The binder covered one side of the target that was largely greasy, with polar groups along one edge. Target helix residues F21, M25, L30 and A31, together with the loop residues P28, M58 and L59, made up the apolar part. W76, Q79 and N81 lay on neighboring strands, and a loop running through G98, A99, R100 and G101 offered backbone groups for hydrogen bonding. The target was the sodium/calcium exchanger regulatory protein 1-like from Branchiostoma, possibly a single domain of it. The binder was a nanobody, numbered here sequentially along the chain shown. Every structure and every effect on binding described below was computed; none was measured at the bench.

Target sequence: MAGNNIAGKWKLHHNEGFEEFLEEMGAPYLARKAVGKSHPTQEIVINGDHVTIKFISMLMTREINFTIGQEFETEWSGQKNKAMARWEDGKLVMTETGARGKSTTSRYVDEDGMLQMVITSPKGLVCKRVFKKK

Starting nanobody: QVQLQESGGGLVQAGGSLRLSCAASRSISSNLLRNWYRQPPGMQRELVATILSRGVTAYADSVKGRFTISRDRARNTVYLQMNSLKPEDTGVYYCNALTLLSPNSGPRHYWGQGTQVTVSS

Predicted structure:
């Protein structure tokens, strides 16, 4: 099952478009420089329709728990977003809506066994974060 | 709401040292970045130093090796140790806290009122 292969512990291998993404989010130059050298870990647990994603980085540790197809709420330093995730063409696609609009994050494992995390911002900027199995 | 208050500014001779403090009115979330900016006379405000939530720091080239940003979580306070001061370091120094955690939510800045640093030759 294509969806089940995203489960596990993953470590960042490289980014594409991440500095530009951080700039759009308002990160100052010095912070972008510091964060760009980090190699965060992502841990994904899937139990039926229930998913837990834990992201551990220099900036933060964040954990979300959700059920596929059911709307849930996320919180970012007191700011609340609405989110939902579905399986689409073998990818886990999460849509999140906040004050700046809608963003989409898709997660899938490619033919080389690398976890692709593709983020599209509300303005349409695409950032790809690529993880290697630990 | 978080209020930030700078202190420690003043007049110092070139080569001297000052330590700036930035106290927060309440405990600040670990997800906030803490920054120091300065505004030299007649110039735009510029970022001088940043400290990330896990303690990683970065500095503008003009102050690297001379300035150190640090944090005391128990006192909700961020510091800027400024050594080997030069007249070019003269300006109003502002502390700043910034949230950067969601592409769907705009950044939120918190600013202090500023503290004057004057370095005489």
């Amino acid at each position: 099952m294509a969806g089940n292969n995203i489960a596990g512990k993953w470590k960042l291998h490289h980014n594409e478009g991440f500095e530009e993404f951080l700039e759009e989010m308002g990160a100052p130059y010095l912070a972008r420089k510091a964060v760009g050298k980090s190699h965060p870990t992502q841990e994904i647990v899937i139990n039926g329709d229930h998913v837990t994603i834990k992201f551990i980085s220099m900036l933060m540790t964040r954990e979300i728990n959700f059920t596929i197809g059911q709307e849930f709420e996320t919180e970012w330093s007191g700011q609340k977003n609405k989110a939902m995730a579905r399986w689409e063409d073998g990818k886990l696609v999460m849509t999140e809506t906040g004050a700046r609009g809608k963003s989409t994050t898709s997660r899938y494992v490619d033919e080389d066994g690398m976890l692709q995390m593709v983020i599209t911002s509300p303005k349409g900027l695409v950032c790809k974060r690529v993880f290697k199995k630990k | 709401q978080v209020q930030l208050q700078e202190s420690g500014g003043g007049l110092v001779q070139a080569g001297g040292s000052l330590r700036l403090s930035c106290a927060a009115s309440r405990s600040i979330s670990s997800n906030l970045l803490r920054n120091w900016y300065r505004q030299p006379p007649g110039m735009q405000r510029e970022l001088v130093a940043t400290i990330l939530s896990r303690g990683v720091t970065a500095y503008a080239d003009s102050v690297k090796g001379r300035f150190t940003i640090s944090r005391d979580r128990a006192r909700n306070t961020v510091y800027l140790q400024m050594n080997s001061l030069k007249p070019e370091d003269t300006g109003v120094y502002y502390c700043n806290a910034l949230t950067l955690l969601s592409p769907n939510s705009g950044p939120r800045h918190y600013w202090g009122q500023g503290t004057q640093v004057t370095v005489s030759s």

In the starting design, binder L33, L47, L52 and A58 sat on the greasy part, while R54 and S53 hydrogen-bonded along the target's M58 strand edge. The long CDR3 loop reached the rest, with P103 against F21 and M25, and N104 and S105 among the polar groups.

## Mutant 1: L52G/L100H

With L52G/L100H applied to the starting design, binding to the target was presumably strongly reduced, so neither replacement was kept. Binder L52, in CDR2, had packed against target A31, and L100, in CDR3, had only grazed M25. The model gave no trustworthy pose for the mutant, so its new contacts cannot be described. A likely reason is that glycine removed a greasy side chain while histidine put a polar ring near an apolar patch, but the pair was not separated.

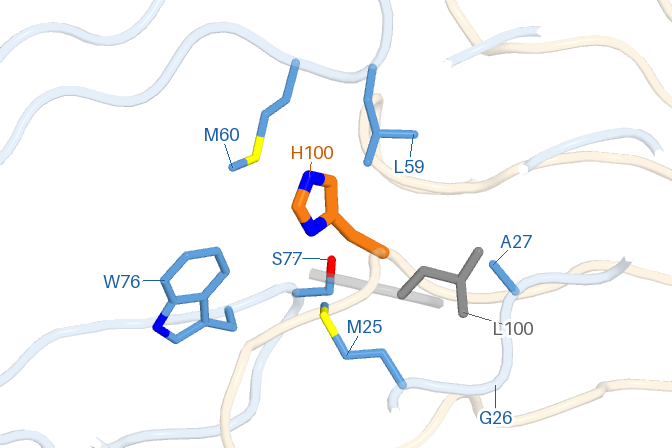
L100H laid onto the earlier design's pose, near target M25, L59 and W76, with the old side chain gray, the new one orange and the target's residues blue. The close-ups each come from a single predicted structure, whose polar contacts are dashed; a bond that most other predictions lack is treated as absent in the text.

## Mutant 2: T99L/N104V

Status of T99L/N104V: predicted affinity improved over the starting design, and both replacements were carried forward. Both sit in CDR3. T99 had lightly touched target S77, and L99 packed firmly against it. The side chain of N104 had hydrogen-bonded to S103 and to the backbone of E96 and G101. V104 gave those bonds up but packed broadly across N81, E96, T97, G98, G101, K102 and S103, and its backbone stayed paired with A99 and R100. Binder L100 also gained L59, and R108 gained a hydrogen bond to Q79. The extra apolar packing probably outweighed the lost side-chain hydrogen bonds.

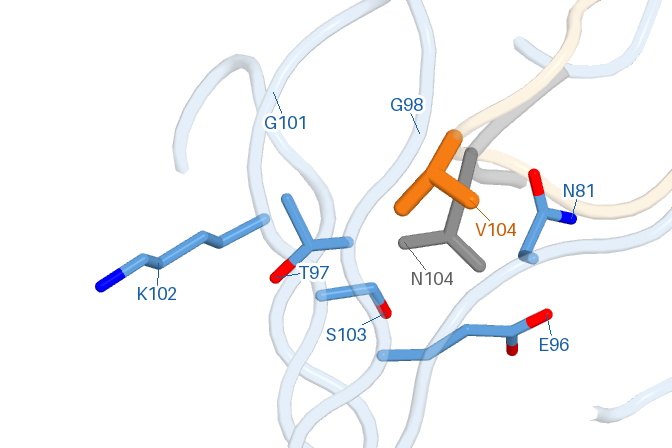
N104V beside target N81, E96, T97, K102 and S103.

## Mutant 3: L33S/L100F

Here is what L33S/L100F did to this binder: it lowered the predicted affinity, and the best design so far stayed as it was. L33, in CDR1, had lightly touched target P28, A31 and L59; S33 held no steady contact. In CDR3, L100 had packed on G26, A27 and L59, whereas F100 packed on L59 and M60. Serine is small and polar, so it probably suited this greasy corner poorly, though the larger F100 may have contributed too.

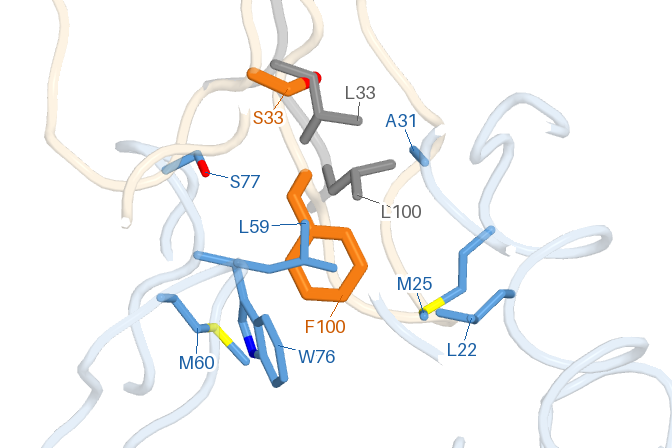
L33S and L100F near target A31, L59, M60 and W76.

## Mutant 4: L32A/L100V

With L32A/L100V applied, binding to the target was presumably enhanced, and both replacements joined the best design so far. Binder L32, in CDR1, had made no steady contact, and A32 only brushed S77. V100 left G26, A27 and L59 and packed on W76 and Q79 instead. Around them, the N31 side chain gained a hydrogen bond to the backbone of T61, and P103 added W76 and S103, while L101 lost W76. The smaller side chains may have let the loops settle closer to the target, but the contacts do not show which one mattered.

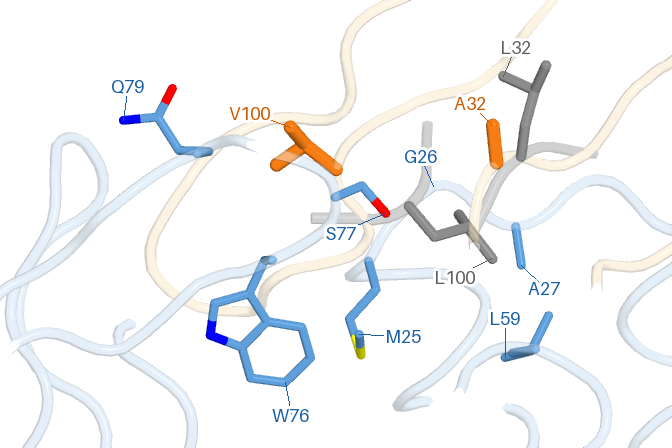
L32A and L100V near target L59, W76, S77 and Q79.

## Mutant 5: S53N/S102R

Status of S53N/S102R: predicted affinity diminished sharply versus the best design so far, which was left unchanged. The side chain of S53, in CDR2, had hydrogen-bonded to the backbone of target M58 and L59, and S102, in CDR3, had packed on W76. No reliable pose came out for the mutant. Both new side chains were larger, and arginine added a charge, so crowding is a plausible cause, but neither replacement can be blamed alone.

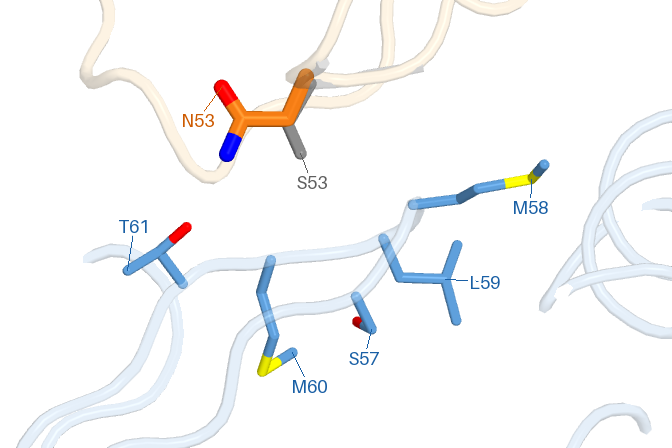
S53N laid onto the earlier design's pose, beside target S57, M58, L59 and T61.

## Mutant 6: L99I/P103A

Here is what L99I/P103A did to this binder: it lowered the predicted affinity, so L99 and P103 remained. I99 packed on target S77 just as L99 had. P103 had packed on F21, M25, W76 and S103, but A103 kept only F21. Elsewhere S29 gained a hydrogen bond to S77, V100 gained M25, and L101 gained W76. Alanine's smaller surface probably cost more than these gains returned, although L99I was never tested by itself.

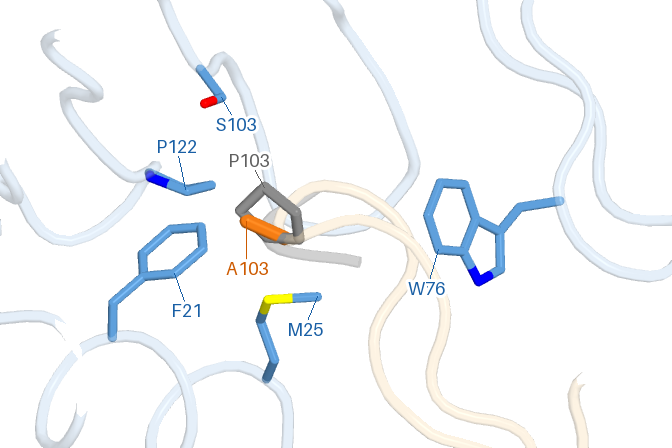
P103A near target F21, M25, W76 and S103.

## Mutant 7: L33M/L52Q

With L33M/L52Q applied, binding to the target was presumably reduced by a large margin, and the replacements were dropped. Binder L33 had packed on P28 and L59; M33 packed on A31 and L59. L52 had packed on A31 and M58, while Q52 only brushed A31, A34, V35 and M58. The S53 side chain also lost its hydrogen bond to the backbone of L59. A polar glutamine probably fitted poorly among these apolar target residues, whereas M33 still packed well.

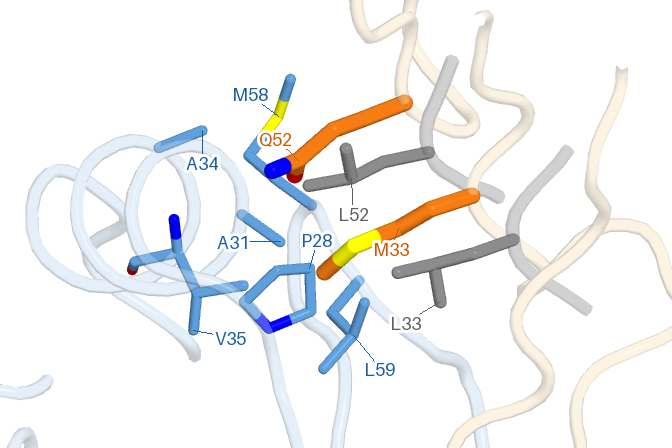
L33M and L52Q among target P28, A31, V35, M58 and L59.

## Mutant 8: S102G/S105D

Status of S102G/S105D: predicted affinity improved over the best design so far, and both replacements were carried forward. In CDR3, S102 had packed on target W76, and G102 merely grazed M25 and W76. S105 had hydrogen-bonded to N81. D105 kept that bond, added one from its side chain to the backbone of A99, and packed on Q79. V100 also gained M25 and M60, and L101 gained Q79. The additional hydrogen bond offers a likely reason, though the pair was not split.

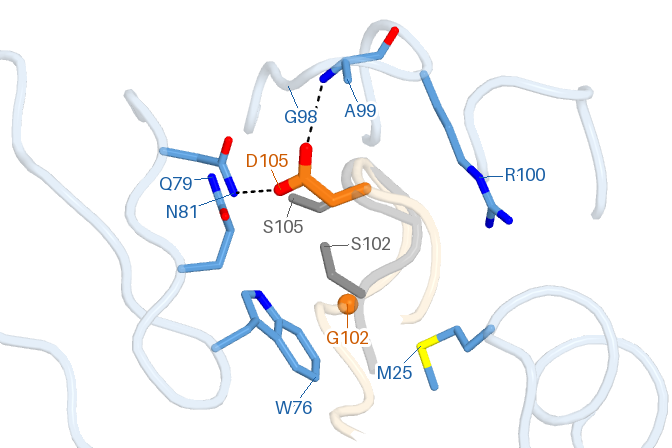
S102G and S105D near target W76, Q79, N81 and A99.

## Mutant 9: P103V/R108K

Here is what P103V/R108K did to this binder: it lowered the predicted affinity, and P103 and R108 stayed. V103 kept target F21 and gained M25, S121 and P122, but lost W76 and S103. R108 had hydrogen-bonded to Q79, and K108 found no steady partner despite carrying the same charge. N31 lost its bond to the T61 backbone, R54 exchanged packing on I56 for a hydrogen bond to T61, and V104 lost N81. The lost hydrogen bonds probably contributed.

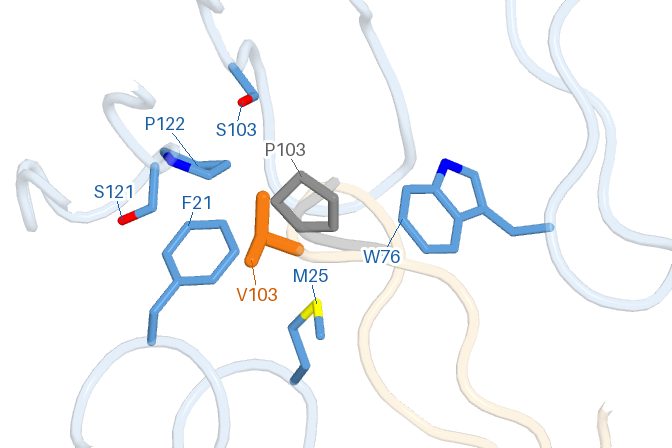
P103V near target F21, M25, W76, S103 and P122.

## Mutant 10: D105I/R108V

With D105I/R108V applied, binding to the target was presumably much reduced, and the best design so far stood. D105 had hydrogen-bonded to target N81 and the A99 backbone, and R108 to Q79. The mutant yielded no dependable pose. Both replacements put greasy side chains where polar ones had met polar partners, which probably left those partners unsatisfied.

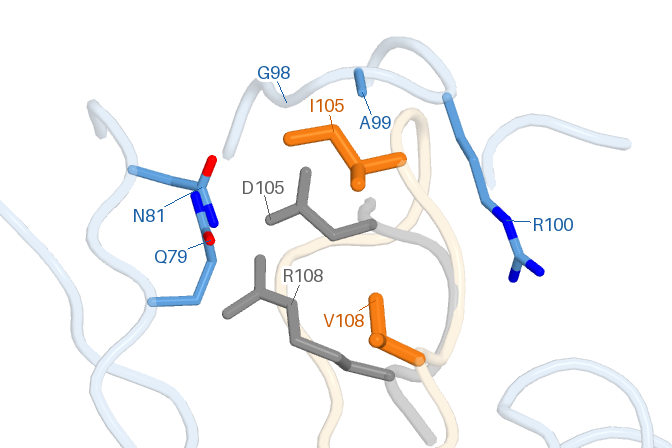
D105I and R108V laid onto the earlier design's pose, near target Q79, N81, A99 and R100.

## Mutant 11: D105E/P107V

Status of D105E/P107V: predicted affinity diminished versus the best design so far, and neither replacement was kept. E105 formed a salt bridge with target R100 and hydrogen bonds to the backbone of A99 and R100, but lost N81. V107 still packed on G26, where P107 had been, and its backbone paired with M25. Elsewhere, R54 gained hydrogen bonds to T61 and the S57 backbone, N31 lost the T61 backbone, L33 lost P28, and L52 moved from A31 to A34. On paper these contacts look rich, and they do not clearly explain the decline.

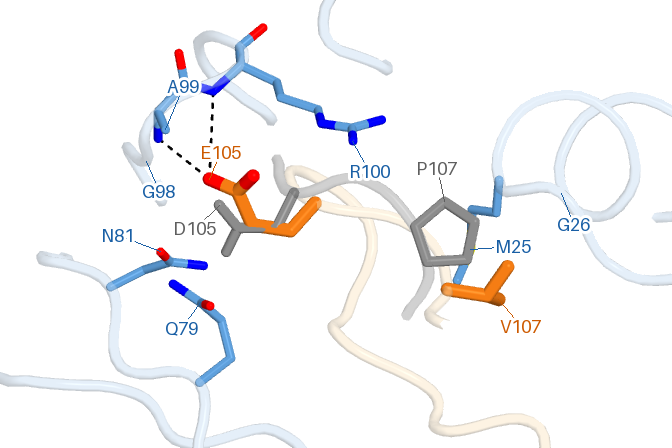
D105E and P107V near target M25, G26, N81, A99 and R100.

## Mutant 12: G102H/P103V

Here is what G102H/P103V did to this binder: it lowered the predicted affinity, and G102 and P103 were retained. H102 packed on target W76 and E96 and hydrogen-bonded to E96, where G102 had only grazed M25 and W76. V103 again lost W76 and S103, packing on F21, E24, M25, S121 and P122. V100 lost M25, and V104 lost N81 and E96. The bulkier H102 may have pushed its neighbors aside, but P103V could equally be responsible.

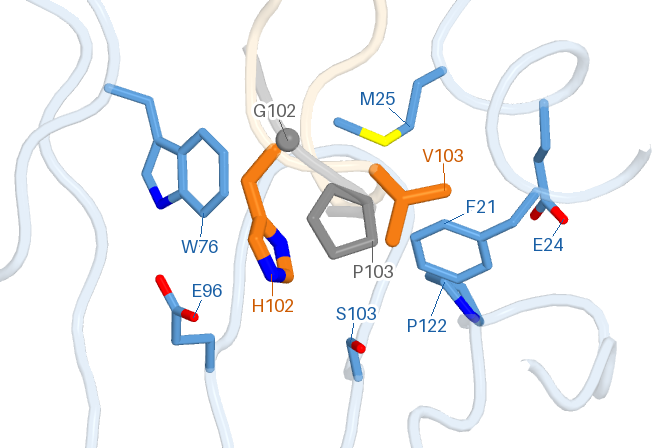
G102H and P103V near target F21, E24, M25, W76 and E96.

## Mutant 13: S29E/R54S

With S29E/R54S applied, binding to the target was presumably maintained; with no gain, the replacements were not carried forward. E29 packed on target S77 as S29 had. R54 had packed on I56, whereas S54 hydrogen-bonded to M58 through both its backbone and its side chain. In exchange, N31 lost its bond to the T61 backbone and S53 lost its bond to the M58 backbone. Gains and losses probably balanced.

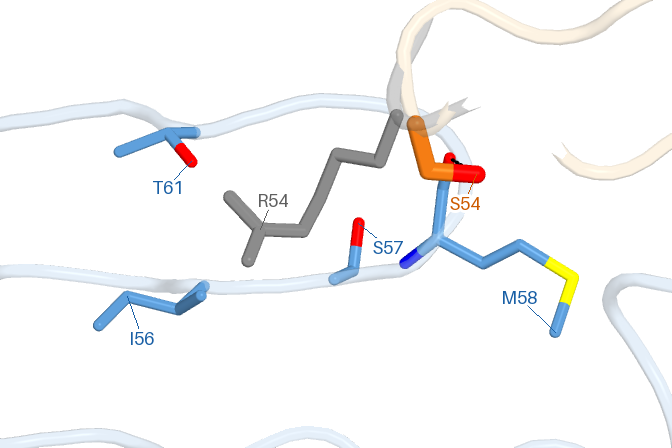
R54S near target I56, S57, M58 and T61.

## Mutant 14: L52K/P107V

Status of L52K/P107V: predicted affinity diminished heavily versus the best design so far, which was unchanged. K52 left target A31 and M58, packed on V35 and L59, and hydrogen-bonded to S38. V107 packed on M25 and G26 and paired with the M25 backbone. N31, L33 and R54 lost the T61 backbone, P28 and I56 respectively, while V100 gained W76. A charged lysine among apolar residues is the likelier problem, though P107V was also present.

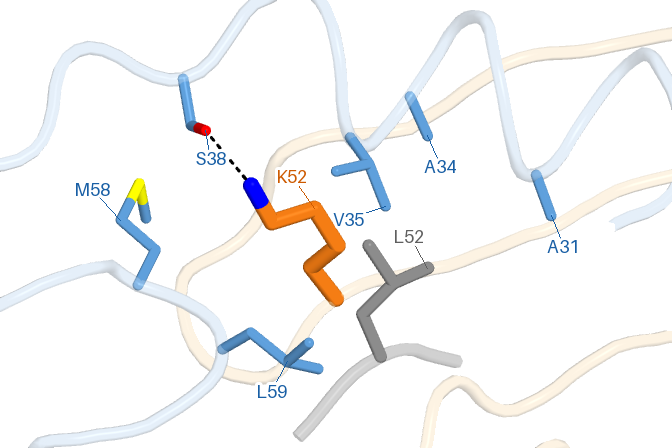
L52K among target A31, V35, S38, M58 and L59.

## Mutant 15: L52V/G106L

Here is what L52V/G106L did to this binder: it lowered the predicted affinity, and both original residues stayed. The shorter V52 packed on target L59 but lost A31 and M58. L106 packed on R100, which G106 had scarcely met. P103 gained M25 and a bond from its backbone to R100, and L33 exchanged L59 for A31, but N31 lost the T61 backbone and R54 lost I56. Valine's smaller size probably cost coverage, with G106L a possible contributor.

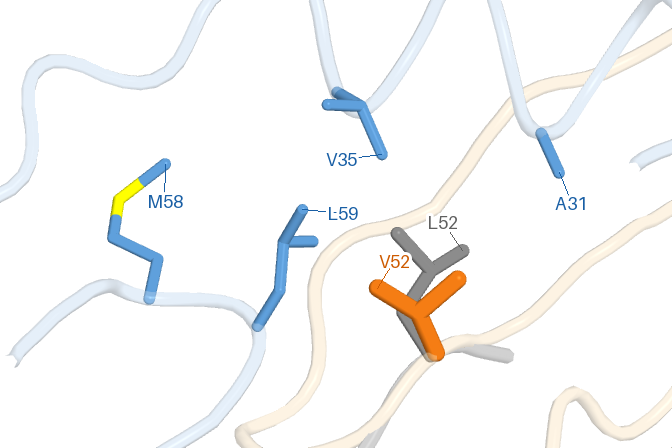
L52V near target A31, V35, M58 and L59.

## Mutant 16: L52I/G102K

With L52I/G102K applied, binding to the target was presumably reduced severely, and the replacements were discarded. L52 had packed on target A31 and M58, and G102 had grazed M25 and W76. The model again failed to produce a credible pose. Isoleucine is close to leucine in size and greasiness, so the long, charged lysine seems the likelier culprit, but this remains unproven.

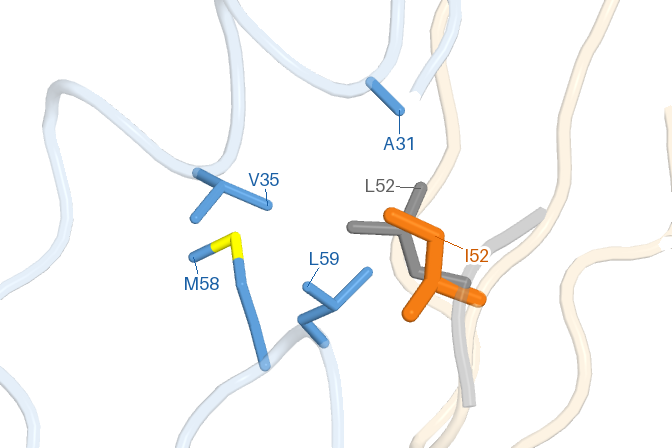
L52I laid onto the earlier design's pose, near target A31, V35, M58 and L59.

## The design that led

The best design overall was the one reached with S102G/S105D, which also carried T99L, N104V, L32A and L100V. Its affinity was predicted to be far better than the starting design's.

Final nanobody: QVQLQESGGGLVQAGGSLRLSCAASRSISSNALRNWYRQPPGMQRELVATILSRGVTAYADSVKGRFTISRDRARNTVYLQMNSLKPEDTGVYYCNALLVLGPVDGPRHYWGQGTQVTVSS

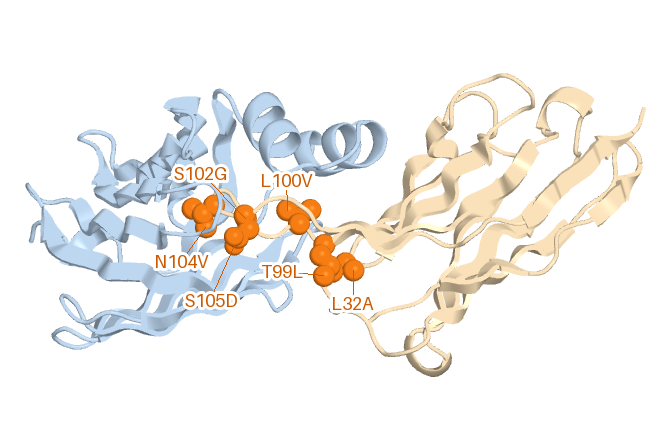
The whole final complex, with the target pale blue, the binder pale orange and the side chains that differ from the start shown as orange spheres.

## What this target wants from a binder

The predictions favor a greasy core with a polar rim. At binder position 52, leucine was the best choice tried: glycine, glutamine, lysine, valine and isoleucine all came in pairs predicted to bind worse. L33 likewise belongs against target P28 and L59, and P103 against F21, W76 and S103; the replacements tried at both sat in weaker pairs. V104 suits the strand and loop from N81 to S103, and valine was the best side chain tried at position 100.

At the rim, the predictions favor aspartate at 105, facing N81 and the A99 backbone, and arginine at 108, facing Q79. Glutamate or isoleucine at 105, and lysine or valine at 108, appeared only in weaker pairs. S53 is worth keeping for its hydrogen bonds to the M58 and L59 backbone, while position 54 seems more forgiving.

What to avoid, on these predictions, is polarity or charge at 52 and a bulky or charged side chain at 102, where glycine served best. Because the replacements came in pairs, each of these lessons is a strong hint rather than a proof.